# Tuning an antibody Fv against a STAS domain-containing protein

The target was a STAS domain-containing protein, and the sequence used may represent just one domain of it. The site was a largely helical surface with adjoining loops.

Target sequence: MRVLIRIDAVEKSARVNVRGVVTPANIRALHVVCRRVAAKLPGYEIVVDLAHARVTAEAMDDLHEHARRSVVSSGIDESVTPCQLRIVDPPEILRIKENA

Starting Fv: VH: EVKLLESGGGLVKPGGSLKLSCTASGITLSKNGMSWVRQIPEKRLEWVASIYTYSPPKYPDSVAGRFTISRDNVRNILYLQMSSLRSEDTALYYCARHVIFDYWGQGTLVTVSS VL: DIVMTQAAFSNPVTLGTSASISCRSTKSLLDSYGYQDLYWYLQKPGQSPQLLIYQANIRSSGVPNRFSSSGSGTDFTLRISRVEAEDVGVYYCAQDIHKRYTFGGGTKLEIK

Predicted structure:
């Protein structure tokens, strides 16, 4: 998995461009990148761009669930620094299907 | 405003089947993970099924092979199909939004008894 | 599966004082990225459970700041400062680090 970060100060966004294969085994590294970006760029939207990555179904659910928790954890009052995450999904041909 | 409403509970004999429904408003079930959680009144809570957007459903060993979670994305209804029911399945069944279970329904009672 | 353990009853407390409720897991809930998918719920008499705390230390929307959670790894504590009569109920801890949710047995908060 390879990650490149592009900052857009006009839109106040940080795009985390992901290449390679994303699985439950390596997804934790992506979480660390996103948290570091959020800490350095408060108030920015963080866009996790998977358009060119191969991603397992479990990793897809994990990323979307974390994005929802980050929006919730961006609560109004005494919670952690606000963090807005958005996920750009890979096309279906790049999604790795799980078999039962 | 998010509302979850369970229905379909009732009395059933051991070995029987029952299908529970959870009607959702204020959230879109096709975009949210959902779970069923059961409770013997004023006792332990037990997770029994989850449905995801991308992954296959998950179940604990206690119900695996007997329960099936599904949803109708057009009608925005979550289902739990229960079969081979046992007396230990007697409980109040809630639907809830995972990951954090921030929304719960009121529950529907399932009684498995002769 | 990860077992979550709670005492069935808290030490009784006087209204306006603090209460503590303990929760233990059989496996560490702390990952290398700092996430702890530990949750606290309150079930008031006759009601559905309601979320109090998620990710071990984040209050859900609308939860008063007199509720707080601490602990890491396998040992967690929910603290309630200035206990009020409306706080009576059963408190559950739960985890989902492997998407296989397990709940503690619940701790009933008792008022002297």
């Amino acid at each position: 998995m390879r990650v490149l970060i592009r900052i857009d100060a006009v839109e106040k966004s940080a795009r985390v461009n992901v290449r390679g294969v994303v699985t439950p085994a390596n997804i934790r590294a992506l979480h660390v990148v996103c948290r570091r970006v959020a800490a350095k760029l408060p108030g920015y939207e963080i866009v996790v761009d998977l358009a060119h990555a191969r991603v397992t179904a479990e990793a897809m659910d994990d990323l979307h669930e974390h994005a929802r928790r980050s929006v919730v954890s961006s609560g109004i009052d005494e919670s952690v620094t606000p963090c807005q995450l958005r996920i750009v999904d890979p096309p279906e041909i790049l999604r790795i299907k799980e078999n039962a | 405003e998010v509302k979850l409403l369970e229905s379909g509970g009732g009395l059933v004999k051991p070995g029987g089947s029952l299908k529970l429904s959870c009607t959702a408003s204020g959230i879109t079930l096709s975009k949210n993970g959902m779970s069923w959680v059961r409770q013997i009144p004023e006792k332990r809570l037990e997770w029994v099924a989850s449905i995801y957007t991308y992954s296959p459903p998950k179940y604990p060993d206690s119900v695996a092979g007997r329960f099936t979670i599904s949803r109708d994305n057009v009608r925005n209804i979550l289902y739990l199909q229960m079969s081979s029911l046992r007396s230990e399945d007697t409980a109040l069944y809630y639907c809830a939004r995972h990951v954090i279970f921030d929304y719960w329904g009121q529950g529907t009672l399932v009684t498995v008894s002769s | 599966d990860i077992v979550m353990t709670q005492a069935a009853f808290s030490n009784p407390v006087t209204l306006g004082t603090s209460a503590s409720i303990s929760c233990r897991s059989t496996k560490s809930l702390l990952d290398s990225y700092g996430y702890q998918d530990l949750y606290w719920y309150l079930q008031k008499p006759g009601q559905s459970p309601q979320l109090l705390i998620y990710q071990a230390n984040i209050r859900s929307s609308g939860v008063p700041n007199r509720f707080s959670s601490s602990g890491s790894g396998t040992d967690f504590t929910l603290r309630i400062s200035r206990v009020e009569a409306e706080d009576v109920g059963v408190y559950y801890c739960a985890q989902d680090i492997h998407k296989r949710y397990t709940f503690g047995g619940g701790t009933k908060l008792e008022i002297k």

Residues are numbered sequentially along each chain, without an antibody numbering scheme. Every structure, and every gain, loss or tie described here, was estimated by computation rather than measured. Each mutant was built from and compared with the best design so far, called the working design.

## 1. Heavy-chain N32W/S55N

These swaps enlarged Asn32 in CDR-H1 and Ser55 in CDR-H2. Their original partners were unknown, because the starting Fv could not be placed reliably on the target. The mutant was expected to be a weaker binder. Its placement was also uncertain, leaving no structural explanation.

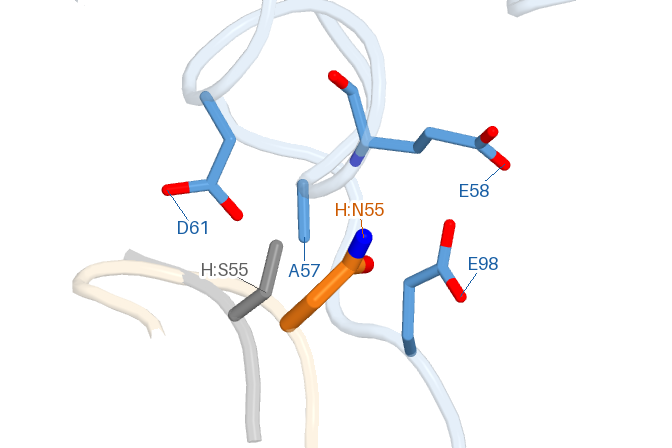
Heavy-chain S55N near target Ala57, Glu58 and Asp61, with the old side chain gray, the new one orange and target residues blue. Each close-up shows one of several predicted models, with close polar atoms joined by dashes; some don't hold up in repeat predictions, and the text doesn't count them.

## 2. Heavy-chain S55G

Ser55, with no known partner, lost its side chain entirely. A weaker binder was expected. No dependable pose emerged, though glycine may have made the loop too flexible.

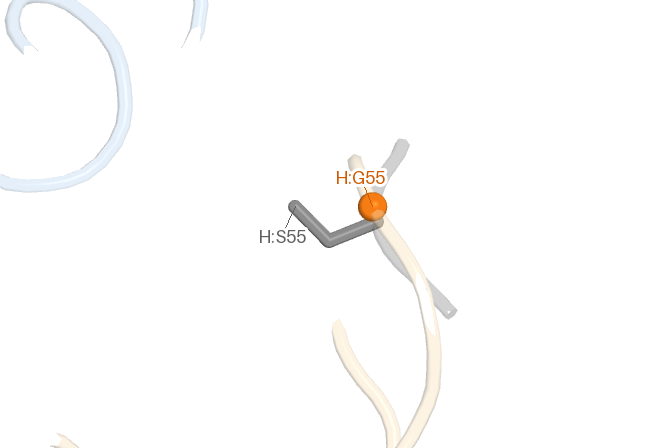
Heavy-chain S55G, with no target residue near enough to draw.

## 3. Heavy-chain Y54H and light-chain Y33R

Tyrosines in CDR-H2 and CDR-L1, neither with established contacts, became histidine and arginine. This mutant was expected to bind more weakly. It remained unplaced, and the effects of the swaps could not be separated.

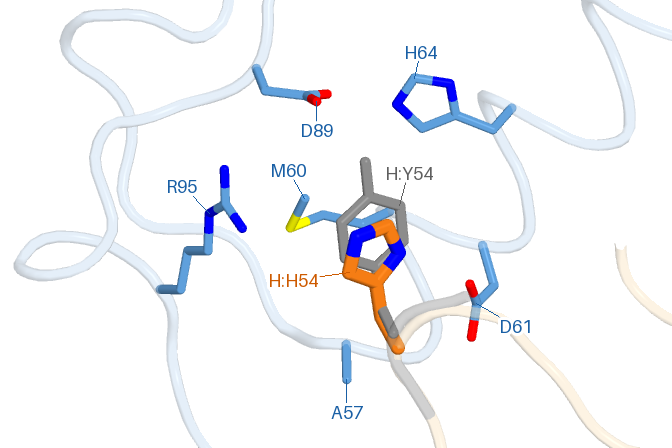
Heavy-chain Y54H beside target Met60, Asp61 and His64.

## 4. Light-chain Y54V

Framework Tyr54, whose contacts were likewise unknown, gave way to the smaller, branched valine. The prediction was for a weaker binder, with no trustworthy interface to show why.

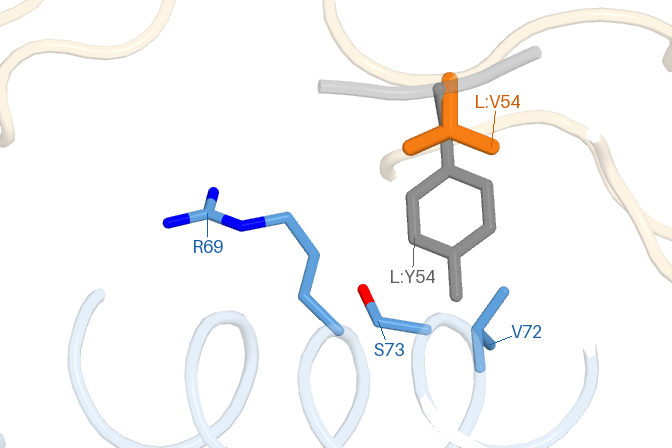
Light-chain Y54V near target Arg69, Val72 and Ser73.

## 5. Light-chain Y35N

Tyr35 in CDR-L1, also without an assigned partner, became asparagine. The mutant was expected to be a stronger binder and became the working design. The Fv now had a credible pose, in which Asn35 hydrogen-bonded to the backbone of target Val71. A short amide probably suited this target loop better than a bulky ring.

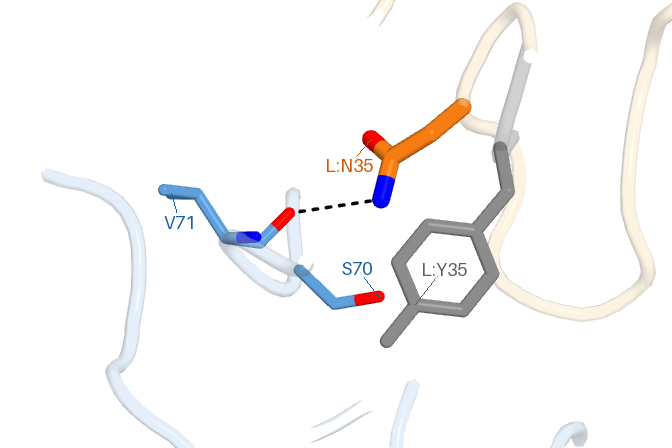
Light-chain Y35N beside target Ser70 and Val71.

## 6. Heavy-chain V99Q and light-chain K99N

Heavy-chain Val99 in CDR-H3 had rested against target Glu65 and Arg69, while light-chain Lys99 in CDR-L3 had formed a salt bridge with Glu65. With glutamine and asparagine in their places, a stronger binder was expected, and both swaps were kept.

Gln99 only grazed target Asp62, Glu65 and Arg69, and Asn99 had no lasting partner. The Fv moved, however. Heavy-chain Tyr54 met target His64, and heavy-chain Ser55 and Lys58 reached target Glu58, the lysine through a salt bridge. These gains may have outweighed lost contacts with target His31 and Glu65.

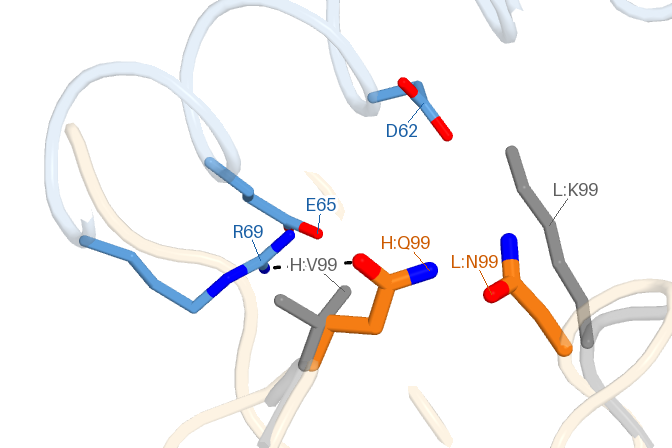
Heavy-chain V99Q and light-chain K99N with target Asp62, Glu65 and Arg69.

## 7. Heavy-chain K31D/N32S/S55E

In CDR-H1, the Lys31 backbone and Asn32 had hydrogen-bonded to target Arg68. Ser55 had touched target Ala57 and Glu58 and hydrogen-bonded to Asp61. The mutant was expected to be a much weaker binder, and its pose became uncertain. Placing glutamate beside two target carboxylates was a plausible cause, although the other swaps may have contributed.

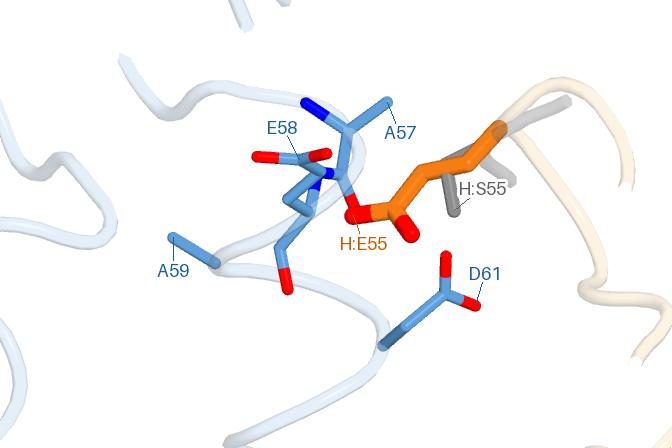
Heavy-chain S55E, overlaid on the earlier pose, near target Ala57, Glu58 and Asp61.

## 8. Heavy-chain Y52D/Y54D and light-chain Y54R

Heavy-chain Tyr52 had leaned on target Asp61, and heavy-chain Tyr54 had covered Ala57, Met60, Asp61 and His64. Light-chain Tyr54 had just brushed target Arg69. Expected binding fell sharply, and no reliable pose survived. The swaps removed aromatic surface and brought like charges toward both Asp61 and Arg69, any of which could have hurt.

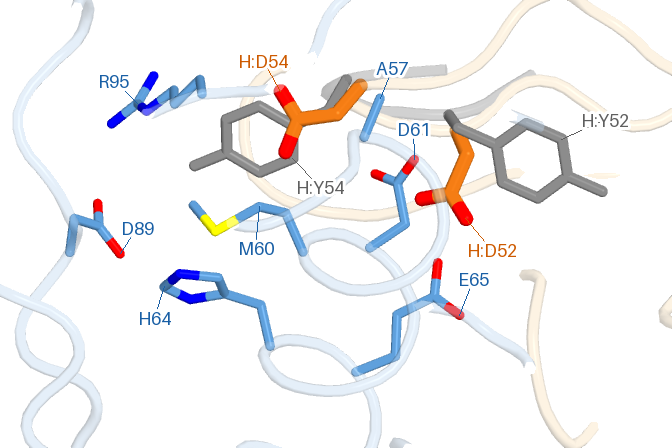
Heavy-chain Y52D/Y54D, overlaid on the earlier pose, near target Met60, Asp61 and His64.

## 9. Heavy-chain Q99P

Proline replaced Gln99, which had made only glancing contact with target Asp62, Glu65 and Arg69. A far weaker binder was expected, and the Fv could no longer be placed. Such light contacts hardly explained the loss, but proline may have constrained CDR-H3 in a way this particular pose could not accommodate.

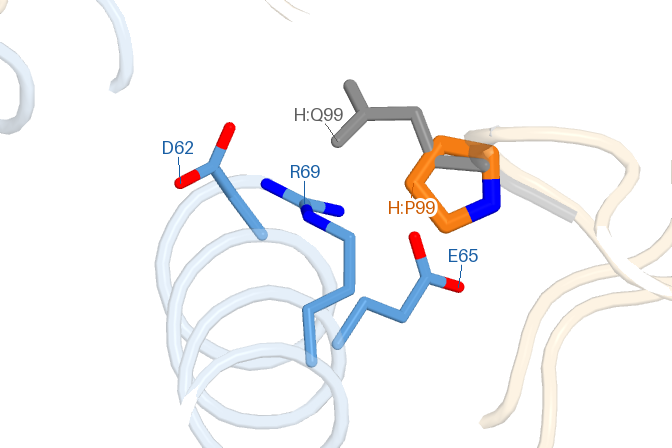
Heavy-chain Q99P, overlaid on the earlier pose, with target Asp62, Glu65 and Arg69.

## 10. Heavy-chain T53L and light-chain D37E

Thr53 in CDR-H2 had bonded to target Asp61 through its backbone, and Asp37 in CDR-L1 had formed a salt bridge with target Arg28. The mutant was expected to be a weaker binder. Leu53 kept the backbone bond, but Glu37 found no stable partner. As the Fv shifted, light-chain Asp31 also lost Arg28, and heavy-chain Ser55 left target Ala57 and Glu58. Conserving charge apparently did not guarantee the geometry for ion pairing.

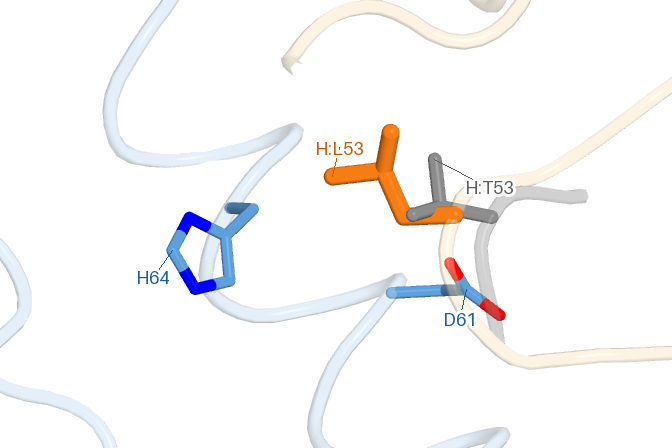
Heavy-chain T53L near target Asp61 and His64.

## 11. Heavy-chain H98K and light-chain N35D

His98 in CDR-H3 had hydrogen-bonded to target Glu65, and Asn35 by now lay against target Arg28. Each swap introduced a charge opposite to that partner's. The result was expected to be a much weaker binder, with no dependable pose. Charge alone did not explain this; the shapes and hydrogen-bonding groups of the old residues may have mattered more.

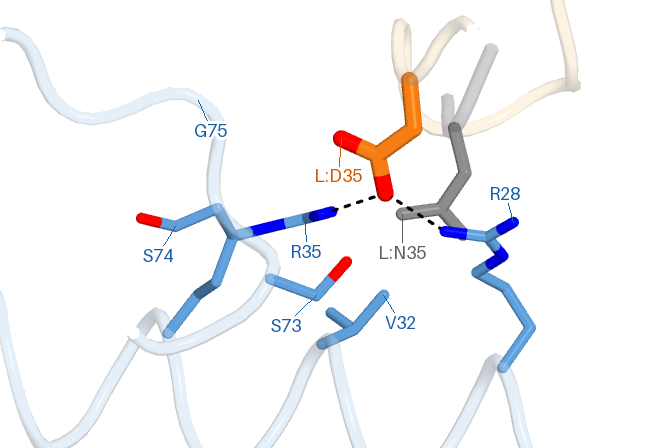
Light-chain N35D near target Arg28, Arg35 and Ser73.

## 12. Heavy-chain Q99Y

Gln99, still just skimming target Asp62, Glu65 and Arg69, became tyrosine. This was expected to give a weaker binder. The ring settled against target Glu65 and Arg68, and light-chain Tyr33 gained target His31. However, the repositioned Fv lost packing between heavy-chain Asn32 and Arg68, and between heavy-chain Ser55 and target Ala57 and Glu58. The local gain seemed to carry a cost elsewhere.

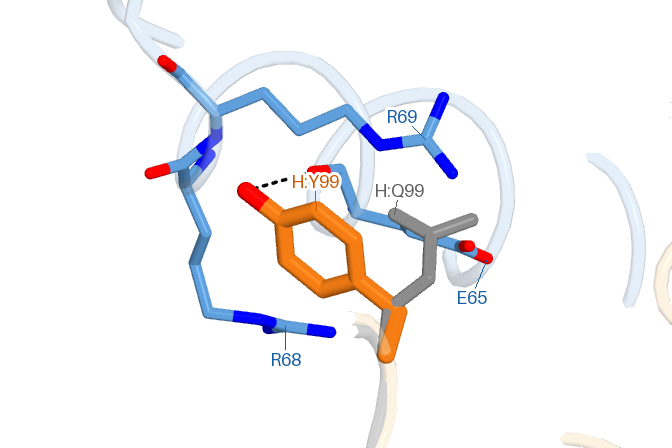
Heavy-chain Q99Y with target Glu65, Arg68 and Arg69.

## 13. Heavy-chain G33P and light-chain Y33M/D96Y

Heavy-chain Gly33 in CDR-H1 had scarcely reached target Glu65 and Arg68. Light-chain Tyr33 had lain on target Arg28, Ala29 and Val32, while Asp96 in CDR-L3 had no persistent contact. The mutant was expected to be a stronger binder, and all three swaps entered the working design.

In the altered pose, Pro33 pressed against Arg68, Met33 nestled among target His31, Cys34, His66 and Leu85, and Tyr96 hydrogen-bonded to Glu65. Light-chain Asp37 gained a salt bridge with target Arg69, while heavy-chain Lys31 and Asn32 released Arg68. Filling a partly nonpolar patch and removing an acid near Glu65 could both have helped, but no swap was tested alone.

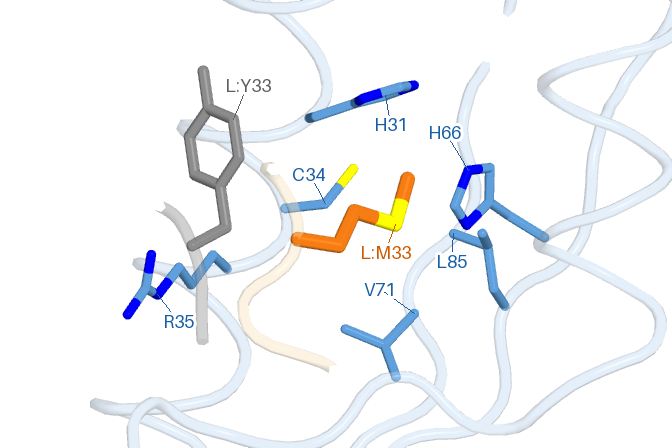
Light-chain Y33M among target His31, Cys34, His66 and Leu85.

## 14. Heavy-chain Q99Y and light-chain S32T

Gln99 now touched target Glu65 and hydrogen-bonded to Arg69. Ser32 in CDR-L1 lay against target Arg28 and His31, hydrogen-bonding to the latter. Expected binding was weaker. Both replacements kept these interactions, and Tyr99 added packing against Arg69, so the contacts did not account for the decline.

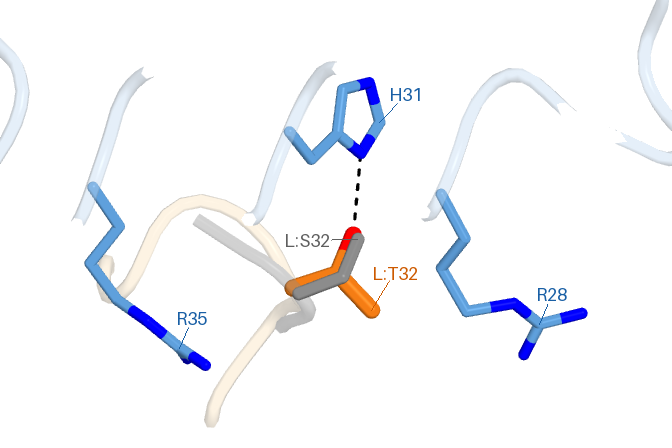
Light-chain S32T near target Arg28, His31 and Arg35.

## 15. Heavy-chain Q99P and light-chain M33F

These swaps replaced the glutamine contacting target Glu65 and Arg69 and the methionine among target His31, Cys34, His66 and Leu85. The mutant was expected to bind about equally well, and the working design stood.

Pro99 touched Arg69 without a hydrogen bond, and heavy-chain Pro56 lost target Glu98. Phe33 kept methionine's partners and added target Val71. Proline's milder showing than in mutant 9 may have reflected the changed pose or compensation by phenylalanine.

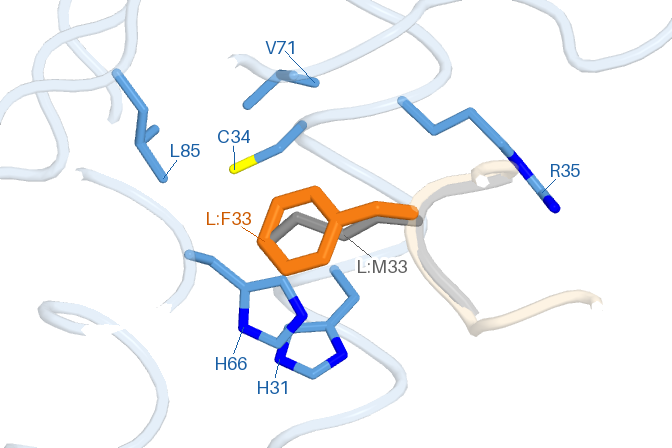
Light-chain M33F among target His31, Cys34, His66, Val71 and Leu85.

## 16. Heavy-chain S55T

A methyl group was added to Ser55, which touched target Ala57 and Glu58 and bonded to Asp61 through both backbone and side chain. The mutant was expected to be a weaker binder. Thr55 retained these contacts, and heavy-chain Tyr54 gained target Arg95, but heavy-chain Tyr52 lost Asp61. Branching perhaps disturbed a loop best fitted by serine.

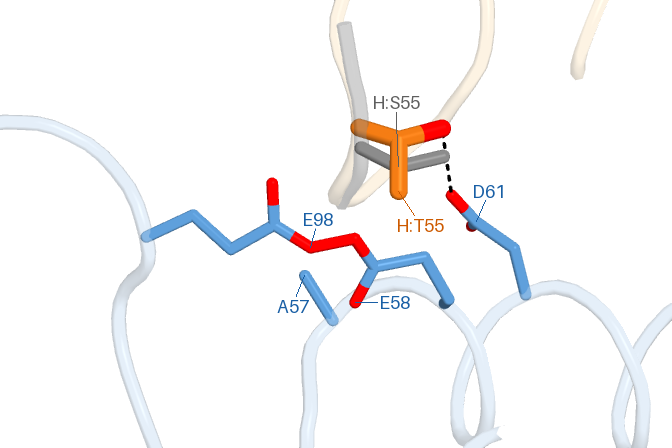
Heavy-chain S55T beside target Ala57, Glu58 and Asp61.

## 17. Light-chain N57S/N99K

Asn57 in CDR-L2 had no regular partner, and Asn99 made only marginal contact with target Glu65. With serine at the first position and lysine restored at the second, a stronger binder was expected. Both were carried forward.

Ser57 remained unengaged, but Lys99 formed salt bridges with target Asp62 and Glu65, and heavy-chain Gln99 gained packing against Arg69. Lysine was the likelier contributor, though it was not isolated. Its removal in mutant 6 may therefore have been incidental to that gain.

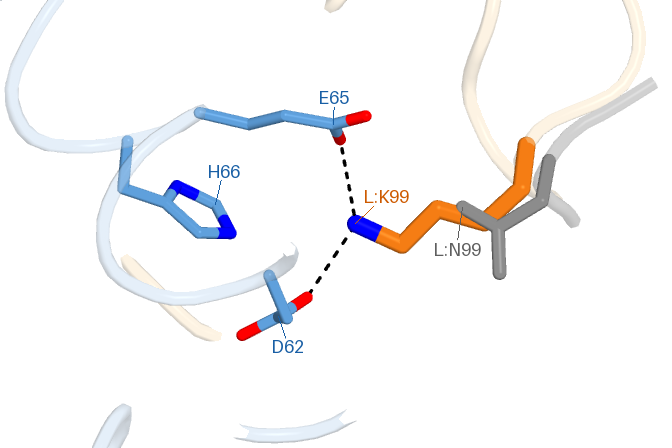
Light-chain N99K near target Asp62, Glu65 and His66.

## 18. Heavy-chain P33T and light-chain Y96W

Pro33 had rested on target Arg68, and Tyr96 had both touched and hydrogen-bonded to target Glu65. The mutant was expected to be a much weaker binder. Thr33 bonded to Glu65, but Trp96, lacking tyrosine's hydroxyl, lay against target Arg69 instead. Heavy-chain His98 lost its bond to Glu65, and heavy-chain Gln99 lost Arg69. Together the swaps appeared to disrupt the central polar network.

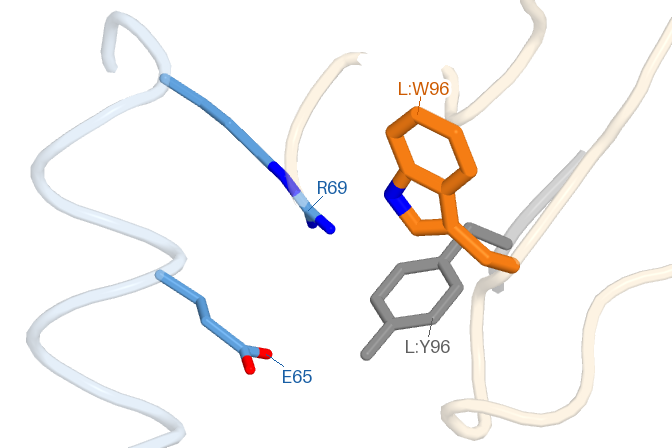
Light-chain Y96W with target Glu65 and Arg69.

## The final design

Mutant 17 was the best overall, with a confidently modelled interface, and was expected to be a far stronger binder than the starting Fv. It carried heavy-chain G33P/V99Q and light-chain Y33M/Y35N/N57S/D96Y.

Final Fv: VH: EVKLLESGGGLVKPGGSLKLSCTASGITLSKNPMSWVRQIPEKRLEWVASIYTYSPPKYPDSVAGRFTISRDNVRNILYLQMSSLRSEDTALYYCARHQIFDYWGQGTLVTVSS VL: DIVMTQAAFSNPVTLGTSASISCRSTKSLLDSMGNQDLYWYLQKPGQSPQLLIYQASIRSSGVPNRFSSSGSGTDFTLRISRVEAEDVGVYYCAQYIHKRYTFGGGTKLEIK

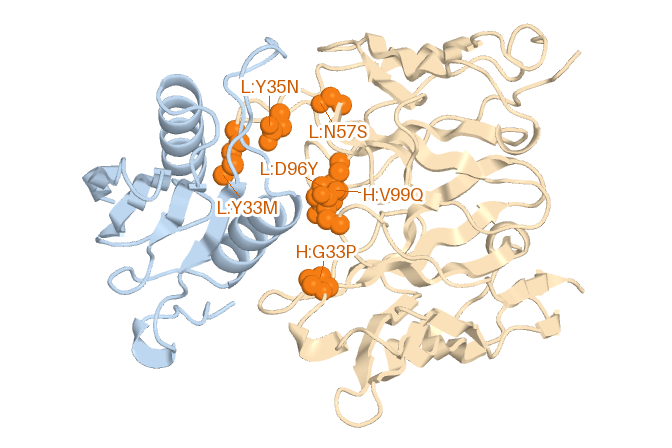
The final complex, with the target pale blue, the Fv pale orange and side chains that differ from the start as orange spheres.

## What this target wanted from a binder

The predictions favored a polar network around target Glu65 and Arg69. Heavy-chain His98 and light-chain Tyr96 hydrogen-bonded to Glu65, and light-chain Lys99 supplied positive charge between it and Asp62. Arg69 took a salt bridge from light-chain Asp37 and hydrogen bonds from light-chain Tyr39 and heavy-chain Gln99, while heavy-chain Pro33 supported neighboring Arg68.

Around target Asp61, the favored heavy-chain arrangement was aromatic Tyr52 and Tyr54, backbone hydrogen bonds from positions 53 to 55, a small hydroxyl side chain at Ser55, and Lys58 paired with target Glu58. On the light chain, position 33 suited a hydrophobic residue, methionine or possibly phenylalanine, against target Cys34 and Leu85. Position 35 suited a short neutral amide facing the backbone of target Val71 and Ser73.

Designs fared worse with acids in CDR-H2, any tested replacement of heavy-chain Ser55, tyrosine at heavy-chain 99 or tryptophan at light-chain 96, although several of these were tried only in combination. Overall, the predictions favored preserving the surrounding network over adding bulk or a complementary charge at a single position.